Reshaping a minibinder against a Georgenia STAS domain

An arginine stood out on one helix of the target, a STAS domain-containing protein from Georgenia, its long, positively charged side chain bordering a patch of mostly small or nonpolar residues. A 63-residue helical minibinder was modelled against this site. Every structure and outcome here was computed, with no affinity measurement behind it.

Target sequence: MARAQEAGWVSVLASETATRLVLTGELDEAVIHDLRAAVDAAARRALPTEIDARNVTFMDSSSVAALTRLAARLSTRPRLIEPPELLRFLLDVTKLDEAMDVVEQDPGFVGEPLHRKPDVTPA

Starting binder sequence: MSRSEYLRELLSEVRRKDFFSDEEIDREYEEGFSVLRDIRRLSEEERELLEEYFSDFLRRVFR

Predicted structure:
């Protein structure tokens, strides 16, 4: 019951110069496909990538692995925006904080949602 | 198998690899998280082995 109320959410914002993944809630098996799709989209854009993790409440092994796979595909270190204490602990133990740049305060992002809707992207 | 023995085996396996596919990355995190769930019960040695395992793993992923 409580877990269903905190189900995770993944979205992608895109600008001409950067990509931002916005991660919210519990990142587990319920959203891993969405997370992997977002990671793939970010990696294909091959631009500086930011990960807004301020509202993440939980990450399982697959979700952390997805972020590692993203970092390995990018040419620059992803920026992790305002990670909560739980995620900072997880990054420290898994040493993933050595592959990302933690940003304490969000500098802001101006971009558009990157999503596929037939009525928004005409052929 | 004891937890220390398991961690030493994981570390040995990681040290023998030059490359990790996406599926292998997924598996290493699954292995590491199975130990991480009990982090409050880990001895100091077990904690150090776990951190060494992740460090060596990521060093090879990002070489």
């Amino acid at each position: 019951m409580a877990r269903a109320q905190e189900a995770g959410w993944v979205s992608v914002l895109a600008s001409e110069t950067a990509t931002r993944l916005v991660l919210t809630g519990e990142l587990d098996e319920a959203v891993i496909h969405d997370l992997r799709a977002a990671v793939d989209a970010a990696a294909r854009r091959a631009l500086p990538t930011e990960i807004d993790a301020r509202n993440v409440t939980f990450m399982d092994s697959s979700s952390v692995a997805a972020l590692t796979r993203l970092a390995a595909r990018l040419s620059t270190r992803p920026r992790l925006i305002e990670p909560p204490e739980l995620l900072r602990f997880l990054l420290d133990v898994t040493k993933l904080d050595e592959a990302m740049d933690v940003v304490e305060q969000d500098p802001g992002f101006v971009g558009e949602p990157l999503h596929r809707k037939p009525d928004v992207t005409p052929a | 198998m004891s937890r220390s023995e398991y961690l030493r085996e994981l570390l040995s396996e990681v040290r023998r690899k030059d490359f990790f596919s996406d599926e292998e990355i997924d598996r290493e995190y699954e292995e590491g998280f199975s130990v991480l769930r009990d982090i409050r019960r880990l001895s100091e040695e077990e904690r150090e082995l776990l951190e060494e395992y992740f460090s060596d793993f990521l060093r090879r992923v990002f070489r």

That arginine was the target's R69. In the starting model it formed salt bridges with D22 and D26 on the binder's second helix, which continued across the site with I25, Y29, F33, L36 and I39. The binder's third helix contributed E51, F54, L58 and F62. In each round a script made one or more replacements in the binder, and the variant was compared with the working design, the best found up to then.

Round 1 tried Y29F, which outperformed the starting design in silico. The tyrosine had rested against the target's S61, V64, A65 and T68, with a hydrogen bond to T68. Phenylalanine gave up that bond, kept those neighbors and also reached the target's T94, while the binder's L36 and F54 gained contact with the target's F89 and V93, respectively. A buried hydroxyl must repay the cost of leaving water, and this one may not have done so. The variant became the working design.

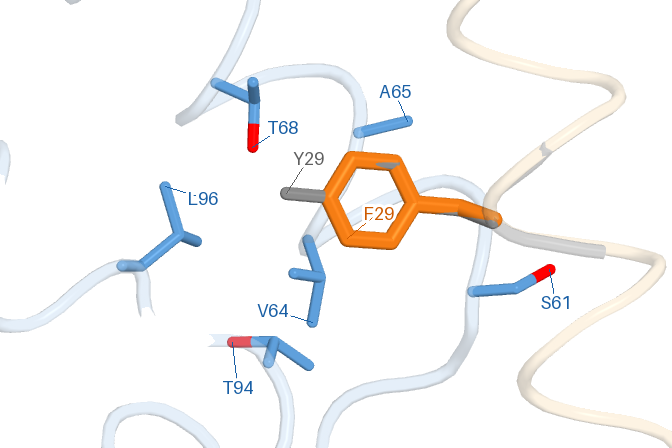
Y29F among the target's S61, V64, A65, T68 and T94, with the old side chain in gray, the new one in orange and target residues in blue. The close-ups each come from a single predicted structure, whose polar contacts are dashed; the text counts only contacts that most of the models share.

Round 2 combined F33L/F54Y/L58V/F62E and underperformed by a wide margin, with no reliable placement on the target. The binder's F33 had covered the target's D60, S61, V64 and L90, while F54, L58 and F62 had lined the stretch from V93 to L96, F62 also reaching T68, A71, A72 and A99. Smaller side chains and a charge in mostly nonpolar surroundings could all have hurt, so no single replacement could be blamed.

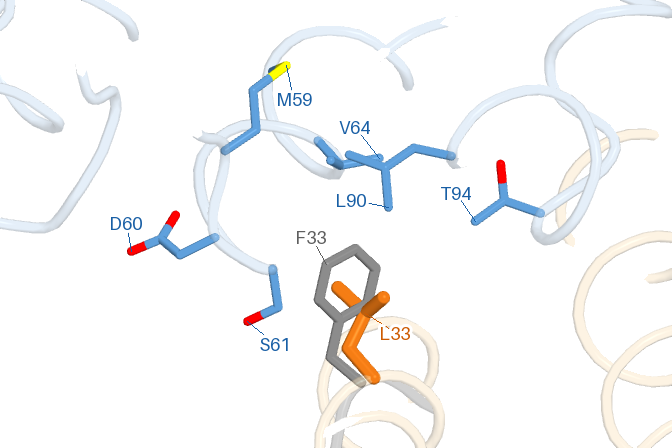
F33L overlaid on the working design's pose, near the target's D60, S61, V64 and L90.

In round 3, F29W/L50Q/L58Y/F62I also underperformed heavily, and its position on the target was uncertain. The binder's L50 had only grazed the target's V93, but the other replacements fell in the heart of the interface. Tryptophan and tyrosine may have crowded positions 29 and 58, and isoleucine may have left space where F62 had met the target's alanines.

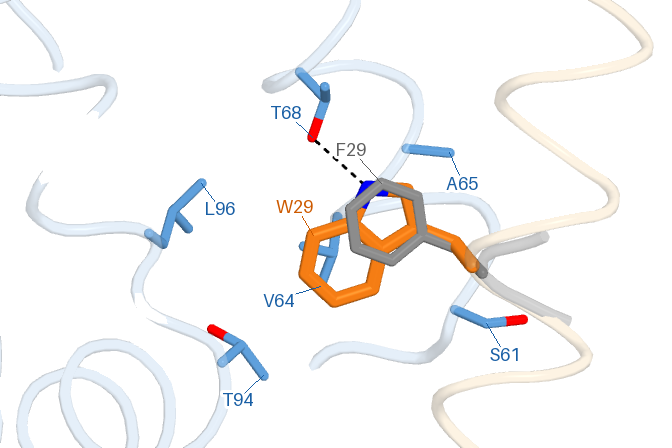
F29W beside the target's S61, V64, A65, T68, T94 and L96.

Round 4 brought S55E, which performed on a par with the working design and was not kept. The serine, on the binder's third helix, had brushed the target's K95, whereas the glutamate lay near the target's E98. Like charges repel, but at the edge of an interface water can probably screen much of that cost.

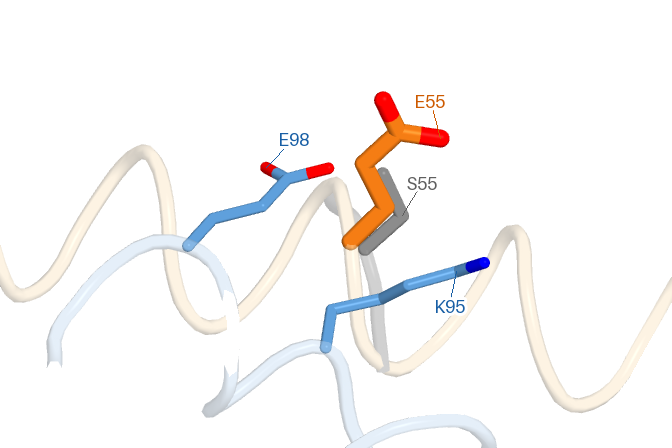
S55E with the target's K95 and E98.

The replacements of round 5, D22G/I25F/F33L/E51Q, underperformed severely and yielded no trustworthy complex. Glycine removed the acid that had paired with the target's R69, phenylalanine added bulk where I25 had met T68 and R69, and leucine replaced the ring over V64 and L90. The binder's E51 had touched the target's K95 but also sat near its like-charged D92, so any benefit from neutralizing it was hidden.

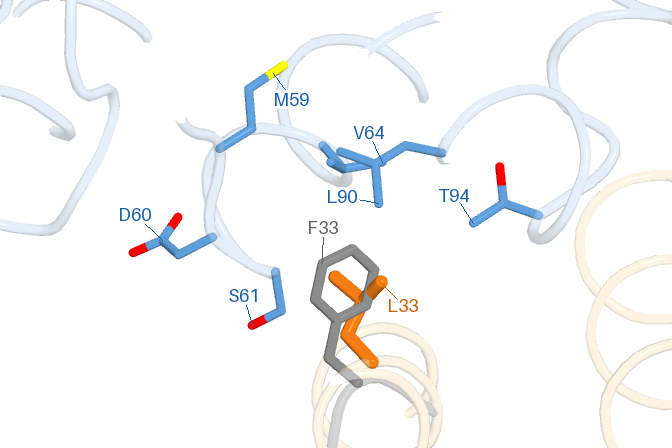
F33L superimposed on the working design's pose, with the target's M59, D60, S61, V64 and L90.

With E44K, round 6 made no appreciable difference in silico. Neither glutamate nor lysine at this position of the binder's third helix stayed in contact with the target, which probably explained why a full charge reversal was tolerated. The working design was retained.

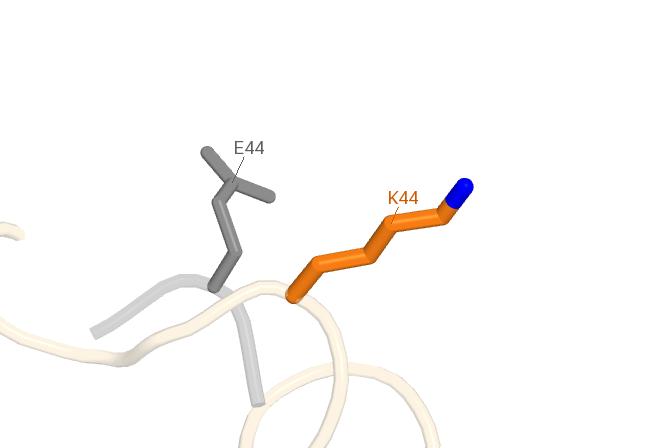
E44K, with no target residue close enough to be drawn.

Round 7 introduced S2T/D18P/L36I/L42M and roughly matched the working design, without displacing it. Positions 2, 18 and 42 lay in binder loops, clear of the target before and after. Isoleucine at binder position 36 kept the target's V93 but lost F89, while the binder's F29 picked up the target's L96 and I39 picked up V93. These small shifts in nonpolar contact may have cancelled out.

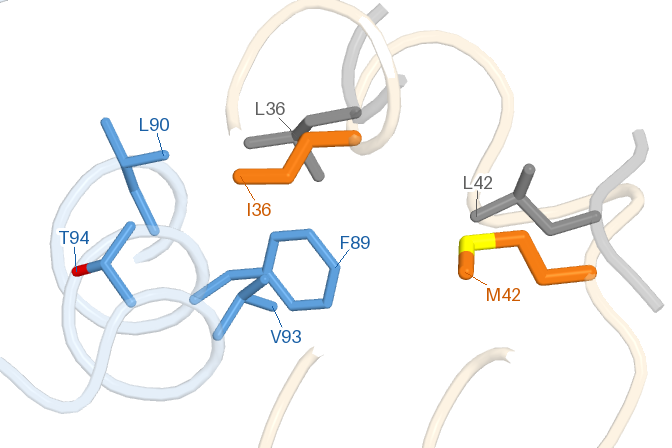
L36I and L42M with the target's F89, L90, V93 and T94.

For round 8 the set was F29L/F33M/L36M/E51M. It underperformed badly, and the model could not settle on a binding arrangement. The rings that had shared the target's S61 and V64 both became aliphatic chains, and methionines also took over the contacts with F89, V93 and K95. All the new residues were hydrophobic, suggesting that oiliness without the matching shape was not enough.

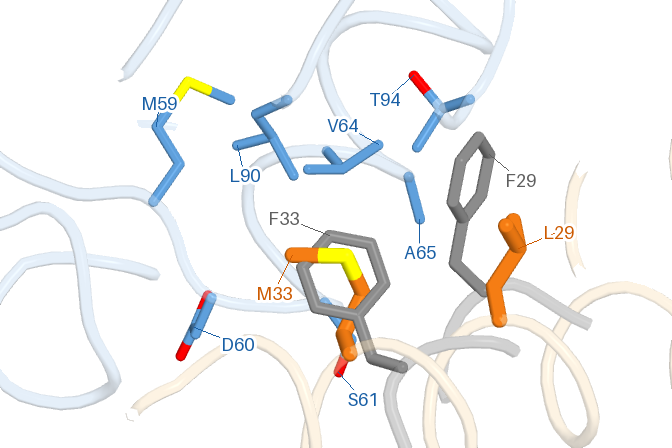
F33M and F29L near the target's D60, S61, V64, A65, L90 and T94.

Round 9 tested D22N/F29D/L36K/R47K, which greatly underperformed and could not be placed with confidence. Asparagine removed the charge facing the target's R69. Aspartate and lysine put charges where the binder had covered the target's V64 and A65 and its F89 and V93, surfaces that offer little in return for lost water. R47K was a mild change at a position that had only skimmed F89 and V93.

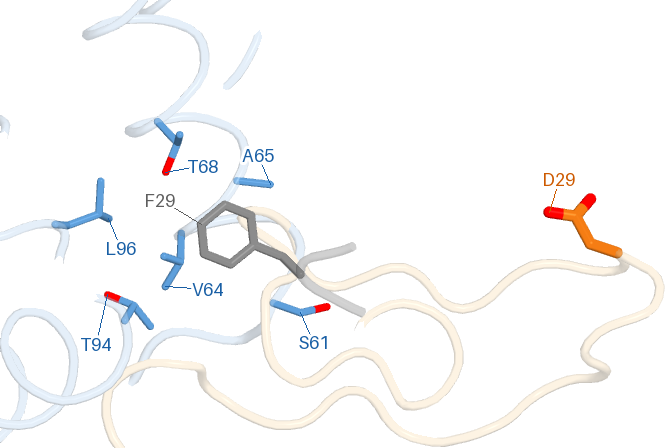
F29D laid onto the working design's pose, beside the target's S61, V64, A65 and T68.

F29Q/R47N/F54N/F62E followed in round 10 and likewise underperformed by far, leaving the complex poorly defined. Besides changing the peripheral R47, it exchanged the binder's phenylalanines over the target's V64, T94 and A71 for polar or charged side chains. Together these probably removed much of the nonpolar surface that held the modelled partners together.

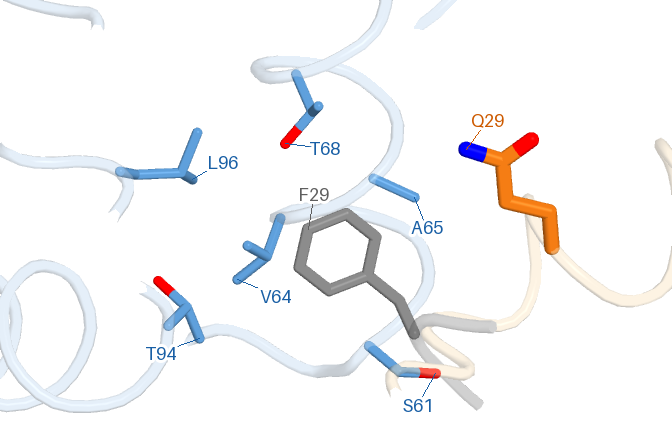
F29Q shown on the working design's pose, with the target's V64, A65, T68 and T94.

Round 11 made the lone replacement D22Y, and it underperformed sharply. The aspartate had lain against the target's R69 in a salt bridge, and with tyrosine no dependable complex emerged. An aromatic ring can stack on arginine, but this position appeared to need the negative charge, the small size or both.

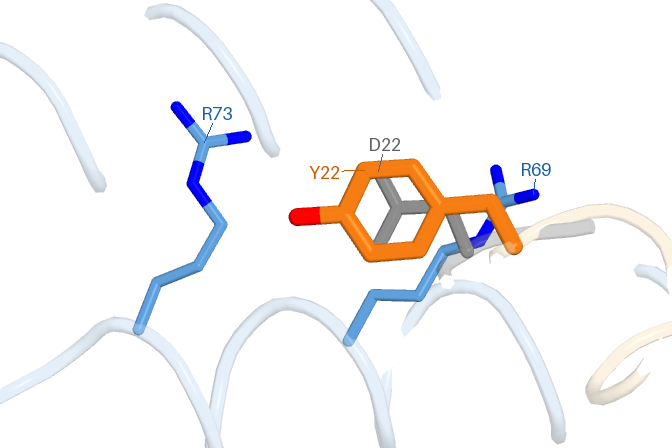
D22Y next to the target's R69 and R73.

In round 12, F29I substantially underperformed the working design. Isoleucine still touched the target's S61, V64 and A65 but no longer reached T68 or T94. The effect spread, as the binder's L36 lost the target's F89 and its F62 lost T68. A short, branched side chain apparently could not span the site as a flat ring did, whether phenylalanine or the original tyrosine.

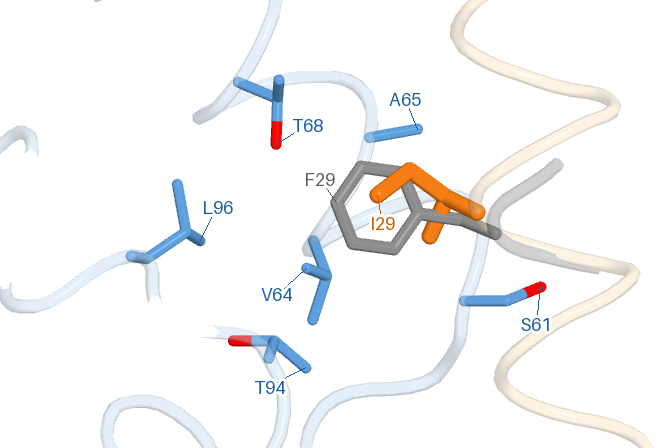
F29I among the target's S61, V64, A65, T68, T94 and L96.

Round 13 examined E30K, which underperformed plainly, though less drastically. Both residues, on the binder's second helix, made only glancing contact with the target's S61, so the contacts did not explain the result. One possibility was that a positive charge suited this helix poorly, given that it faced the target's R36 and R69.

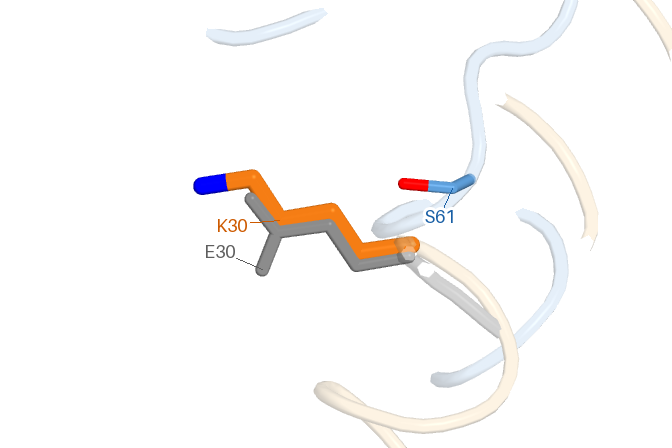
E30K beside the target's S61.

The replacement in round 14 was F33I, and the variant underperformed steeply, with no credible position on the target. Phenylalanine had stretched from the target's D60 and S61 across to V64 and L90. Isoleucine is also hydrophobic, but it is shorter and branches close to the backbone, so it probably could not cover that breadth. Made alone, this replacement showed how sensitive position 33 was in the model.

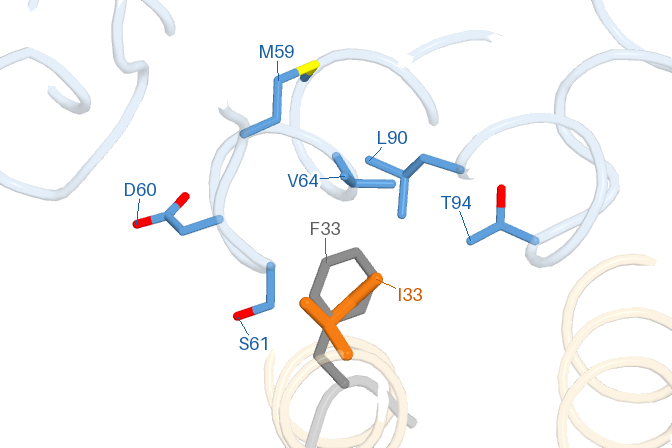
F33I with the target's M59, D60, S61, V64, L90 and T94.

Round 15 grouped I25V/E30I/V61A/F62L, which underperformed by a large amount and gave no well-defined complex. The binder's I25, V61 and F62 had all been within reach of the target's T68, V61 only marginally, and each became smaller. E30I also removed an acid near the target's S61. Individually conservative trims may add up when they surround the same target residue.

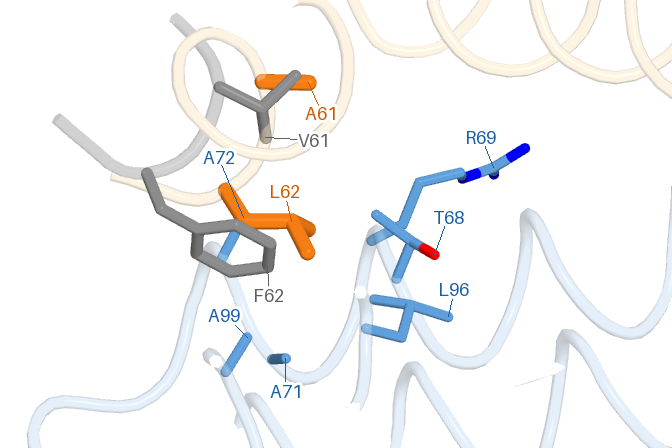
F62L and V61A overlaid on the working design's pose, near the target's T68, A71, A72, L96 and A99.

Next, in round 16, D22Y/L36F/L58W/F62A drastically underperformed, its placement again unresolved. It included D22Y, already damaging alone, so it said little about the larger rings set against the target's F89 and V93 and its K95 and L96. If tryptophan at binder position 58 made up for any of the bulk lost at neighboring position 62, there was no sign of it.

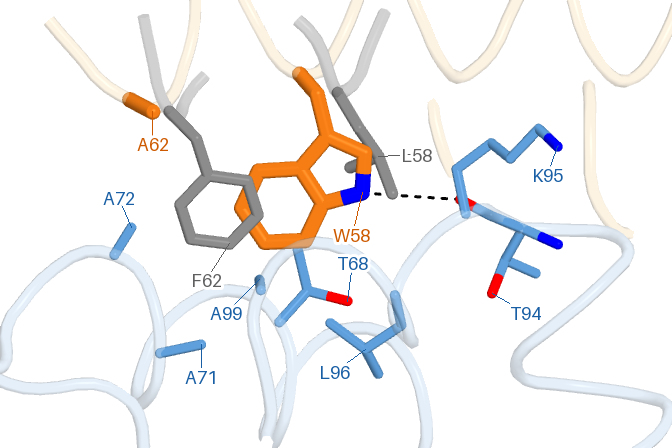
L58W and F62A with the target's T68, A71, A72, K95, L96 and A99.

Round 17 changed only F62S, and this too underperformed severely. The phenylalanine had sat among the target's T68, A71, A72, L96 and A99, whereas the serine variant found no reliable fit. Alanines leave room for a partner's large side chain, and a small polar residue probably left that space unfilled. This agreed with the combinations that had put glutamate, isoleucine, leucine or alanine there.

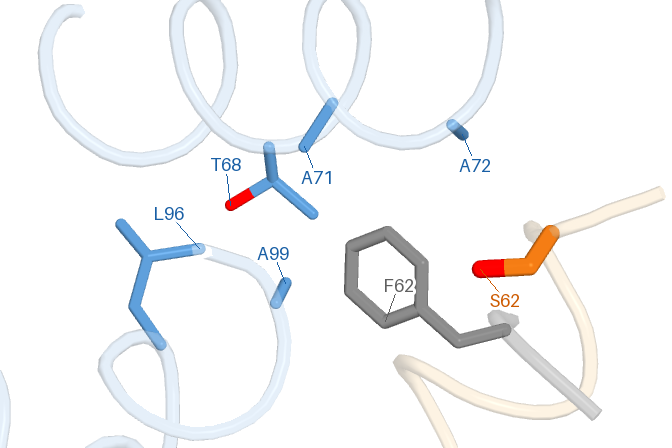
F62S facing the target's T68, A71, A72, L96 and A99.

D26A, in round 18, underperformed by a wide margin. The aspartate had formed salt bridges with the target's R36 and R69, while alanine merely grazed A65. The binder's I25 also lost touch with R69, and a new hydrogen bond from the binder's E30 to the target's S61 did not make up the difference. The acid probably both balanced the arginines' charge and helped hold R69 against the binder.

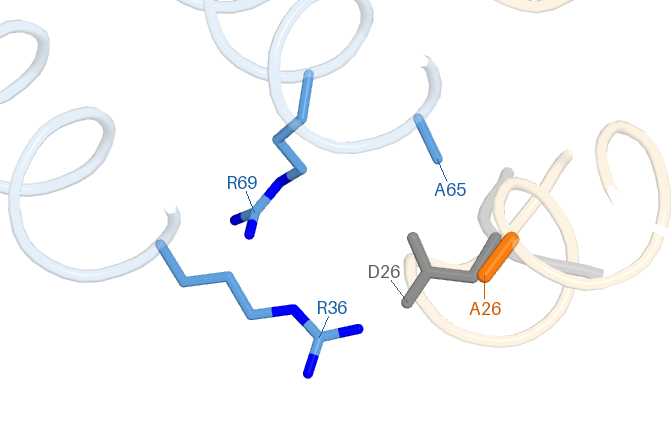
D26A with the target's R36, A65 and R69.

Round 19 combined F19S/L36I/R40P/L58M, which outperformed the working design in silico and took its place. Binder positions 19 and 40 had no lasting target contact before or after. Methionine at 58 kept leucine's contacts with the target's K95 and L96 and extended to T68 and T94. As in round 7, the binder's I36 held V93 but not F89, and I39 gained V93, while this time F54 lost it. The longer, flexible methionine was a plausible source of the gain, but it was never tried alone, and the other replacements may have contributed.

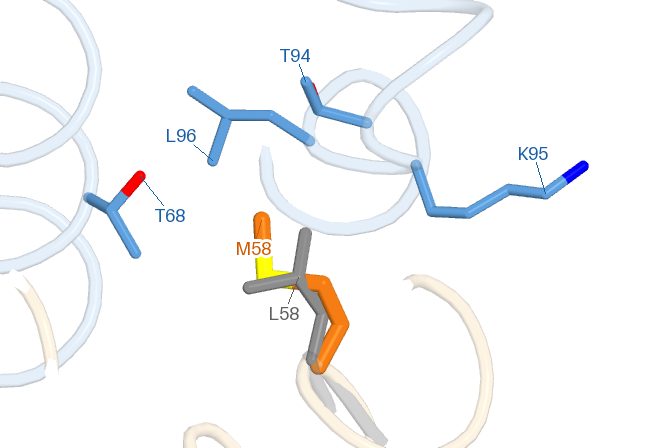
L58M among the target's T68, T94, K95 and L96.

That variant was the best overall, carrying Y29F from round 1 together with F19S/L36I/R40P/L58M. It far outperformed the starting design in silico, and its interface was predicted with confidence.

Final binder sequence: MSRSEYLRELLSEVRRKDSFSDEEIDREFEEGFSVIRDIPRLSEEERELLEEYFSDFMRRVFR

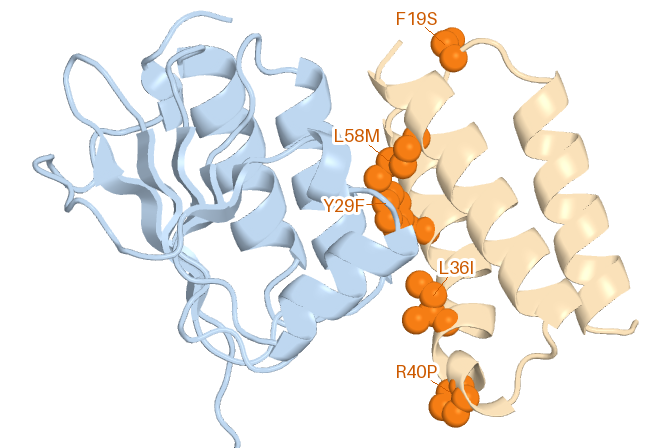
The whole final complex, with the target in pale blue, the binder in pale orange and side chains that differ from the start as orange spheres.

Against this target, the predictions favored a band of closely fitting nonpolar side chains with acids at one end. Aspartates at binder positions 22 and 26 faced the target's R69, with D26 also pairing with its R36 and I25 lying alongside. Phenylalanine was favored at binder position 29 over the target's V64, A65 and T68, at 33 over V64 and L90, and at 62 among A71, A72, L96 and A99. With less direct evidence, the predictions also supported methionine at 58 between the target's T68 and L96, phenylalanine at 54 against T94, and aliphatic residues at 36 and 39 toward F89 and V93.

The changes to avoid, by the same predictions, were removing either aspartate, trading the rings at 29, 33 or 62 for smaller or polar side chains, and placing lysine at 30. The binder tolerated the single changes at 44 and 55 and the loop changes at 2, 18 and 42, but these brought no computed gain.